# Nanobody mutations against SrrA

The target is the transcriptional regulatory protein SrrA from Pelosinus fermentans.

Target sequence: MRRAGKLALTGEVIQVPPLSLEPGTQRVIVNGQAVELSAKEFELLYFLARHPHTIFTRESLVVNLWGYDFDGDDRAVDSTIKRIRKKIGIAGDFIKTVRGSGYKFEVNLA

Starting nanobody, numbered sequentially along the chain: QVQLVESGGGLVQVGGSLRLSCVVSGSISSLGAMGWYRQAPGKRREMVADILVDGTTFYAGSVKGRFTISRDNAKKTSYLQMNNVKPEDTGVYYCRLLLGGSYWGQGTQVTVSS

Structure prediction before any mutation:
């Protein structure tokens, strides 16, 4: 029987200065300082960062990250985004709210 | 308990084709986003393709136009069709599932030979 592997420690690192995301360790670094995110916060941030410039609705984020059987409503996405932005400080500007649509990760020049 | 089992790896000649499959089993009723990653000897694991629940796909630039990811939600399976393979496609290919966290298979070897 093949087990699902333990969480892979060697996923793709995303570096969008000042932000660095290390999926293997779930480590978030902003301006050289480690930032503690919950597993849900990390996965949402990493998902957005892996698919830059793509608008995701709240429903799309729920189903893609947590599955159809997720027991909370899509407002859980909003509160998770708020906590991420608060924790990653200036890097929070990468997460754009698209009014009426959802969220995207944008790294283009201002 | 969630288990991901990859299959379809093996030896393939340059320019050839190979199809990988990943079956998700265990006590789950739905799946989030799925993907395929690969790791060549001495290199970091890199994204190859992701596929969202609604079928939207994303590809690494190095495989775009040559590889196609698909999914069958009823069978809890994702597929990676690898066409026109190149030597740099050699590596261990891992299936990934998002479901409140990341789940990974143990990998399947793909070796591209001339």
């Amino acid at each position: 029987m093949r087990r699902a592997g333990k969480l892979a420690l060697t996923g793709e690192v995303i570096q969008v200065p000042p932000l660095s995301l290390e999926p293997g360790t779930q480590r978030v670094i902003v301006n050289g300082q480690a930032v503690e995110l919950s597993a849900k916060e990390f996965e949402l941030l990493y998902f957005l960062a892996r698919h830059p410039h793509t608008i995701f609705t709240r429903e799309s984020l729920v189903v893609n990250l947590w599955g159809y059987d997720f027991d909370g409503d899509d407002r859980a996405v909003d509160s998770t985004i708020k906590r991420i932005r608060k924790k990653i400080g200036i890097a929070g500007d990468f997460i754009k709210t698209v009014r009426g649509s959802g969220y995207k990760f944008e790294v283009n020049l201002a | 308990q969630v288990q991901l089992v990859e299959s379809g790896g093996g030896l393939v000649q340059v320019g050839g084709s190979l199809r990988l499959s990943c079956v998700v089993s265990g006590s789950i009723s739905s799946l989030g986003a799925m993907g395929w990653y690969r790791q060549a000897p001495g290199k970091r694991r890199e994204m190859v393709a992701d596929i969202l629940v609604d079928g939207t796909t994303f590809y690494a630039g190095s495989v775009k136009g040559r590889f196609t990811i698909s999914r069958d939600n009823a069978k809890k399976t994702s597929y990676l069709q690898m066409n026109n393979v190149k030597p740099e496609d050699t590596g261990v290919y891992y299936c990934r599932l998002l479901l409140g966290g990341s789940y990974w298979g143990q990998g399947t070897q793909v070796t591209v030979s001339s």

The structures are modelled and the outcomes computed, so every effect on binding is a prediction, not a measurement.

## 1. What does A33Y do in CDR1?

Result: The variant ranks worse than the starting design. The binder's A33 rests against target N64 and shares a backbone hydrogen bond with it. Tyrosine yields no reliable pose, perhaps because its ring is too bulky here.

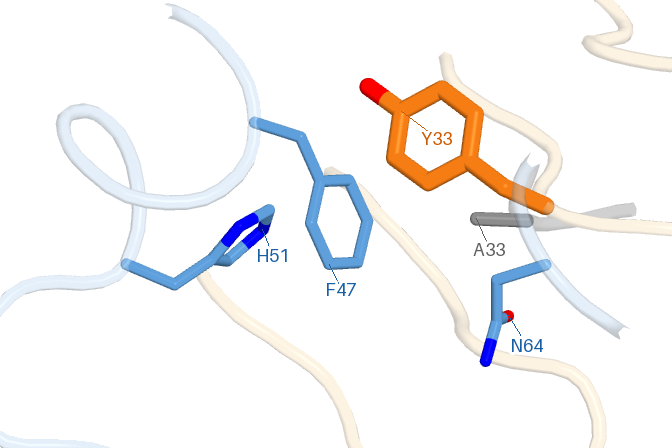
A33Y near target F47, H51 and N64, with the old side chain gray, the new one orange and target residues blue. These views use one predicted model apiece and draw its polar contacts as dashes; only those that persist from model to model count as bonds in the text.

## 2. How do G100E and S102T fare in CDR3?

Result: The calculation strongly disfavors the pair. Binder G100 forms a backbone hydrogen bond with target L65, while S102 only grazes target L7 and E43. The variant cannot be placed confidently. Glutamate may crowd the backbone contact, but neither mutation is tested alone.

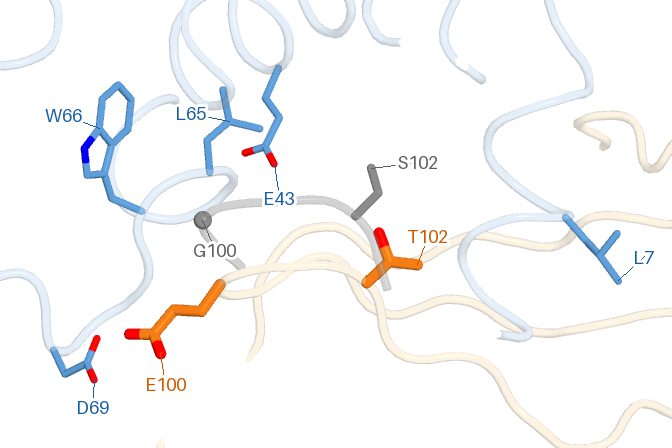
G100E and S102T with target L7, E43, L65, W66 and D69.

## 3. What follows from D50N in CDR2?

Result: It underperforms badly in silico. The binder's D50 forms a salt bridge with the target's R50 and a hydrogen bond with its H51. Asparagine has a similar shape but no charge, and its pose is uncertain, which suggests that the charge matters.

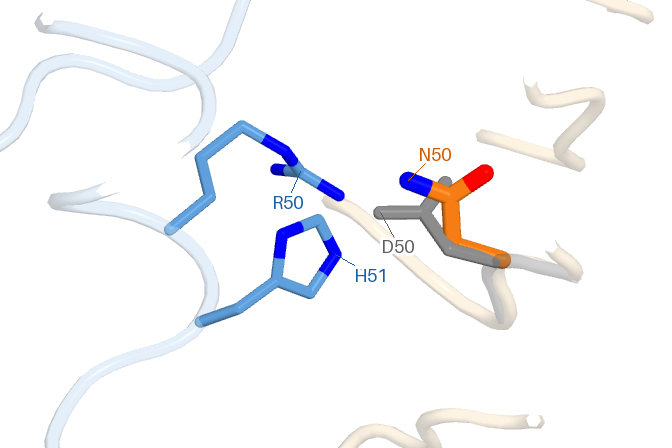
D50N laid onto the earlier pose, beside target R50 and H51.

## 4. How does G32N affect CDR1?

Result: This variant ranks far worse. Binder G32 only brushes target V63 and N64, and no dependable pose emerges with asparagine. Glycine may allow a close approach or a backbone bend that other residues resist.

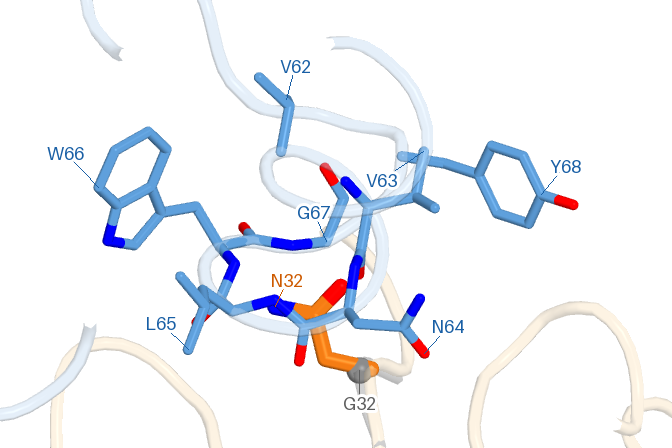
G32N laid onto the earlier pose, along target V62 through Y68.

## 5. What happens with L31P and G100T?

Result: The pair is heavily disfavored by the calculation. Binder L31 in CDR1 has scant contact with target V63, and G100 bonds to the backbone of target L65. The new placement is unresolved. Proline removes a backbone hydrogen-bond donor and threonine adds a branched side chain, so either could be responsible.

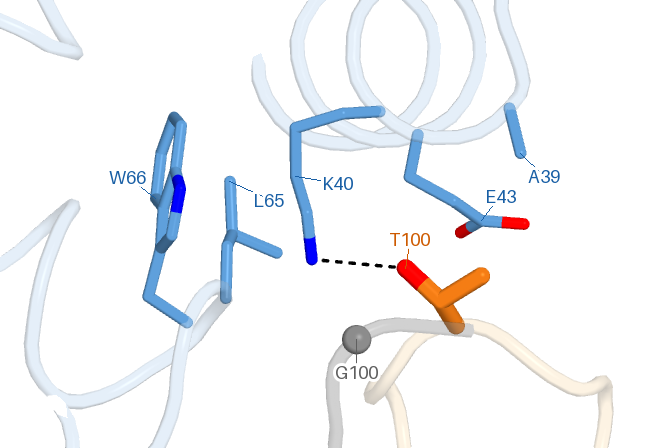
G100T near target A39, K40, E43, L65 and W66.

## 6. What is the effect of G32T?

Result: It falls far behind the running best in silico. Like asparagine, threonine gives no trustworthy pose when it replaces the glycine beside target V63 and N64. The difficulty may be having any side chain here.

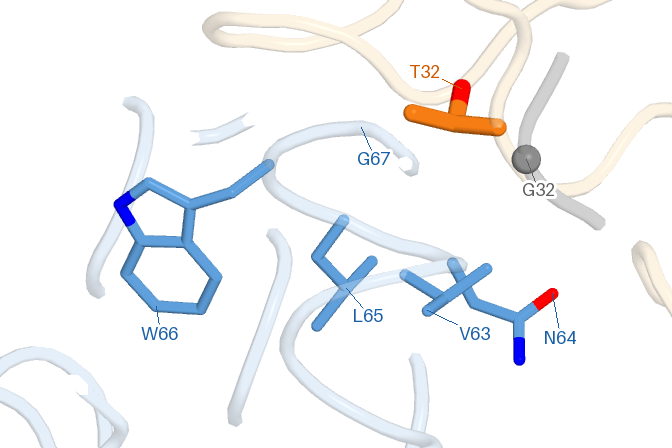
G32T alongside target V63 through G67.

## 7. Where does F58Q in CDR2 rank?

Result: It ranks worse. The binder's F58 lies against target H51 and T54, and glutamine leaves the binding arrangement in doubt. A flexible polar side chain probably replaces that flat aromatic surface poorly.

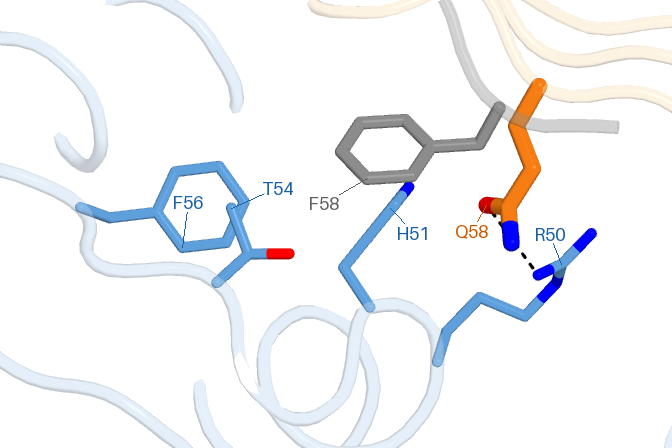
F58Q near target R50, H51, T54 and F56.

## 8. What does A33L do?

Result: The ranking is essentially unchanged, so alanine stays. Leucine keeps the backbone bond to target N64 and reaches target F47. However, binder L98 stops packing against F47, and binder V53 against N64. Leucine seems to fit where tyrosine does not, but merely trades contacts.

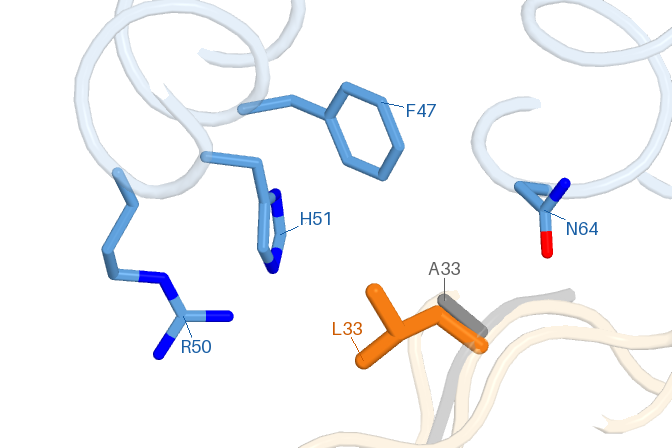
A33L with target F47, R50, H51 and N64.

## 9. How does S30G in CDR1 fare?

Result: The modelled interface improves, and this variant becomes the running best. Binder S30 lay against target Y68 and hydrogen-bonded to its backbone. Glycine instead bonds through its own backbone to target D69, and binder S29 gains packing on D69. The added flexibility may help CDR1 settle against this target loop.

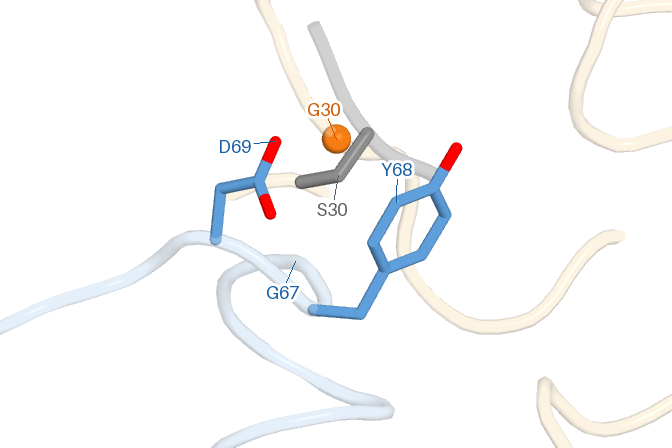
S30G beside target G67, Y68 and D69.

## 10. What comes of S29H with G30S?

Result: The pair underperforms the running best in silico. Histidine at binder position 29 still touches target D69 but lacks serine's hydrogen bond. The restored S30 bonds to target Y68 and D69, while framework R45 loses contact with target G11. The outcome fits the preference for G30, although histidine's share is unknown.

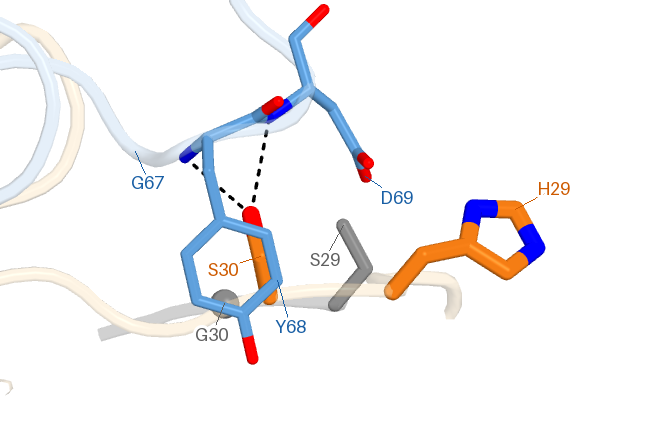
S29H and G30S next to target G67, Y68 and D69.

## 11. How do S29H and L98N work together?

Result: The calculation favors them, and both enter the running best. In CDR3, L98 packed against target F47 and L65. Asparagine keeps the L65 contact and hydrogen-bonds to target E43 and R50, as suits an amide that can both donate and accept. H29 retains only a faint contact with target D69, and framework M47 loses its backbone bond to target E12. The new CDR3 bonds are a plausible explanation, but neither mutation is isolated.

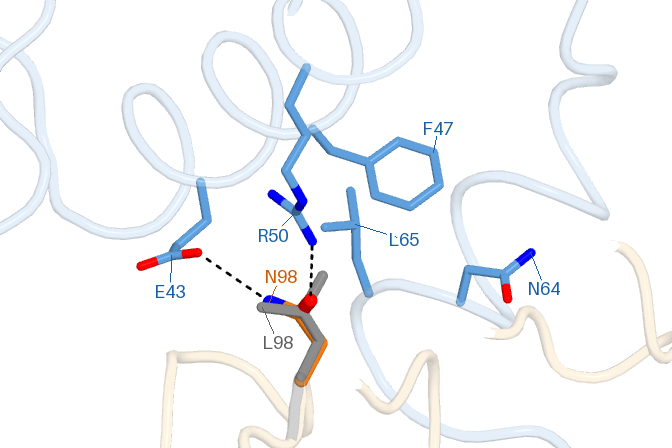
L98N among target E43, F47, R50, N64 and L65.

## 12. What does F58P change?

Result: The modelled interface deteriorates sharply. Proline still touches target H51, as phenylalanine did, and framework Y37 gains a hydrogen bond to target R50, so the contacts do not explain the drop. Proline may offer too little surface or strain the binder's backbone.

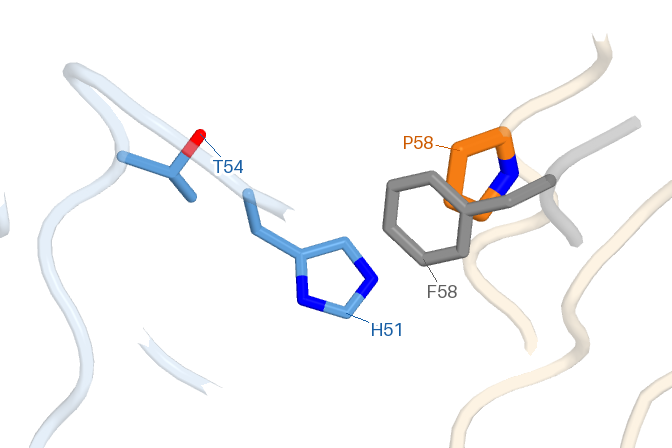
F58P near target H51 and T54.

## 13. What is the effect of S102A?

Result: It outperforms the running best in silico and takes its place. Binder S102 had been hydrogen-bonded to target E43, whereas alanine simply rests against it. The contacts alone do not explain the gain, though the hydroxyl may be dispensable with binder N98 also bonding to E43.

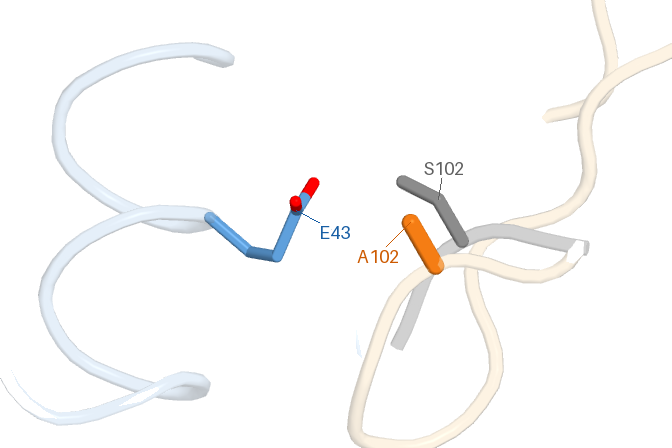
S102A beside target E43.

## 14. How does G32S fare?

Result: It ranks far worse. Glycine skimmed target V63, N64 and G67, while serine presses against N64. Binder L99 gains contact with target W66, but N98 loses its hydrogen bond to target E43. Even this small side chain appears to disturb the fit.

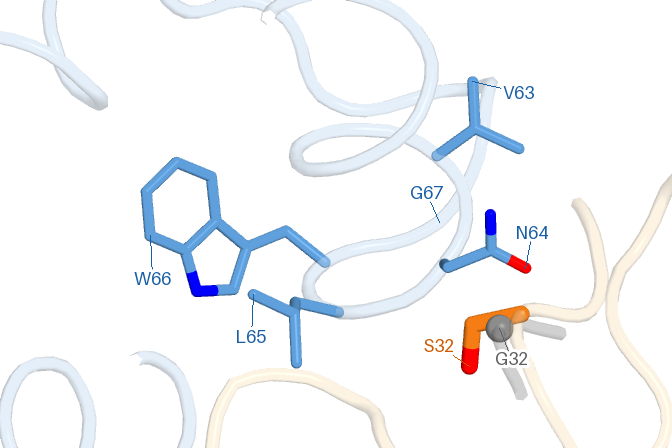
G32S along target V63 through G67.

## 15. What does G32N do in the current running best?

Result: The calculation again disfavors it strongly. With asparagine replacing the glycine near target V63, N64 and G67, the model finds no convincing arrangement. The mutations adopted so far evidently do not relax this position.

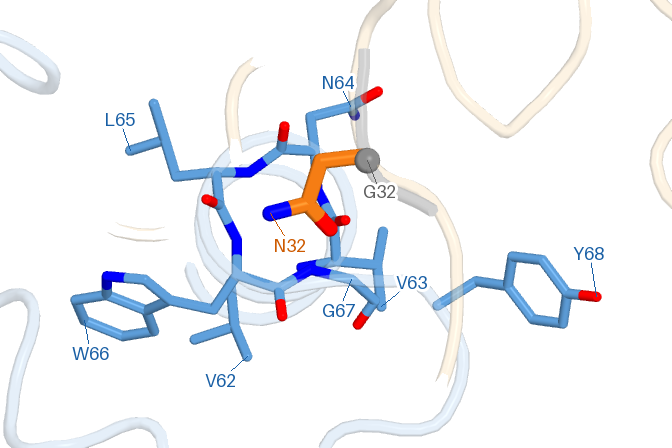
G32N laid onto the earlier pose, near target V62 through Y68.

## 16. What happens with D50T and F58H?

Result: The variant underperforms by a wide margin in silico. Threonine cannot reproduce binder D50's salt bridge to target R50, and histidine puts a more polar ring where F58 meets target H51. No firm pose emerges. Losing the charge would fit the D50N outcome, but both mutations may contribute.

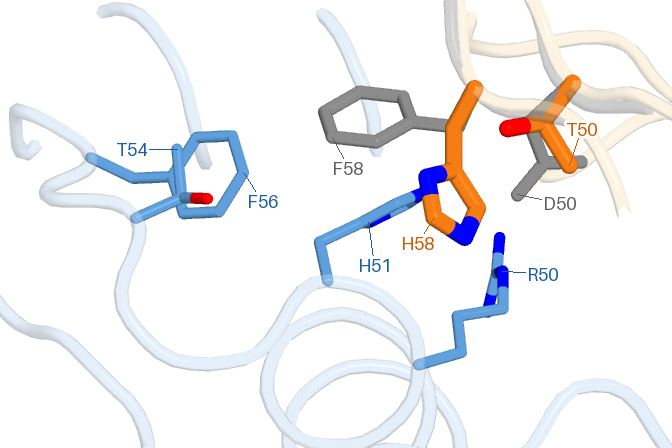
D50T and F58H laid onto the earlier pose, with target R50, H51, T54 and F56.

## 17. Where do L52Y and G100V rank?

Result: They rank far below the running best. In CDR2, L52 nestles against target F47, F56 and N64, while G100 bonds to the backbone of target L65. The variant's position is uncertain. Both mutations add bulk at close contacts, and their effects cannot be separated.

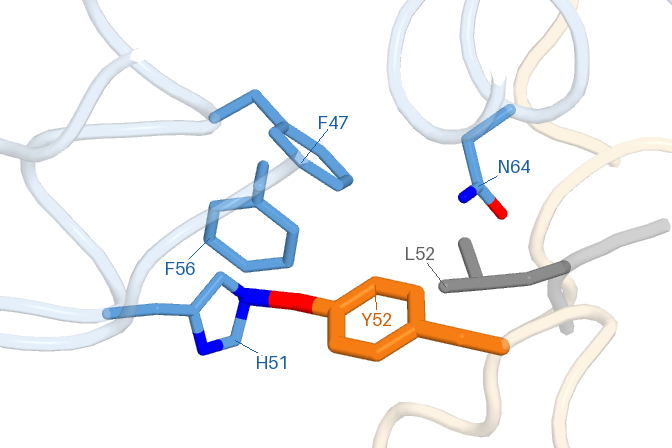
L52Y among target F47, H51, F56 and N64.

## 18. What does I28N do in CDR1?

Result: The calculation rates it about level, so isoleucine stays. Either residue makes only glancing contact with target D69. Binder R44 loses its packing on target V13, and L99 its backbone bond to target L65, with no clear effect on rank.

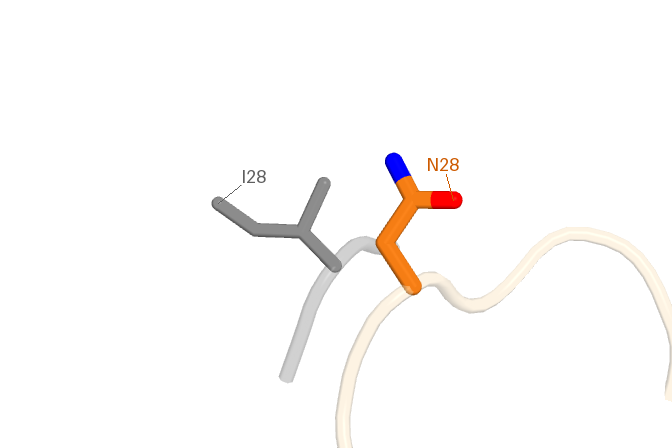
I28N, with no target residue close enough to be drawn.

## Which design ranks best overall?

Variant 13, carrying S29H, S30G, L98N and S102A, ranks far better than the start and has a confidently predicted interface.

Final sequence: QVQLVESGGGLVQVGGSLRLSCVVSGSIHGLGAMGWYRQAPGKRREMVADILVDGTTFYAGSVKGRFTISRDNAKKTSYLQMNNVKPEDTGVYYCRLNLGGAYWGQGTQVTVSS

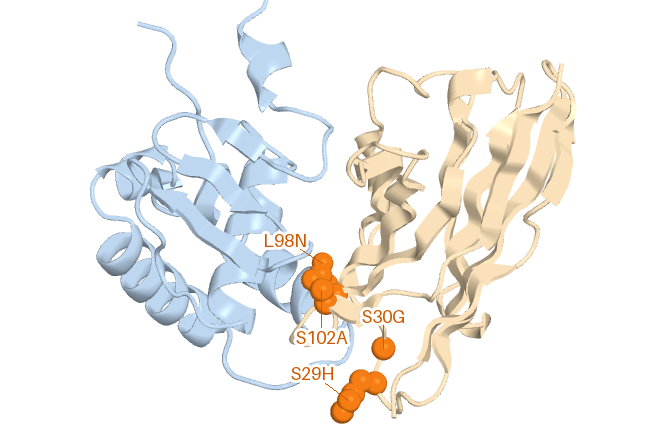
The final complex, with the target pale blue, the binder pale orange and side chains that differ from the start as orange spheres.

## What does this target want from a binder?

The predictions favor close backbone contact along target N64 through D69, made by binder G30, L31, A33, V53, L99 and G100. They prefer glycine at binder positions 30 and 32, and alanine or leucine at 33. G100 looks worth keeping, though it is only replaced alongside other mutations.

At target R50 and H51, they favor the negative charge of binder D50 and the aromatic ring of F58. Nonpolar L52 covers target F47 and F56, and V53 meets target V63 and Y68. Around target E43, the best design uses a small alanine at 102, a salt bridge from R96, and an N98 amide that also reaches target R50.

The calculations argue against a side chain at binder position 32, tyrosine at 33, loss of the charge at 50, and glutamine or proline at 58.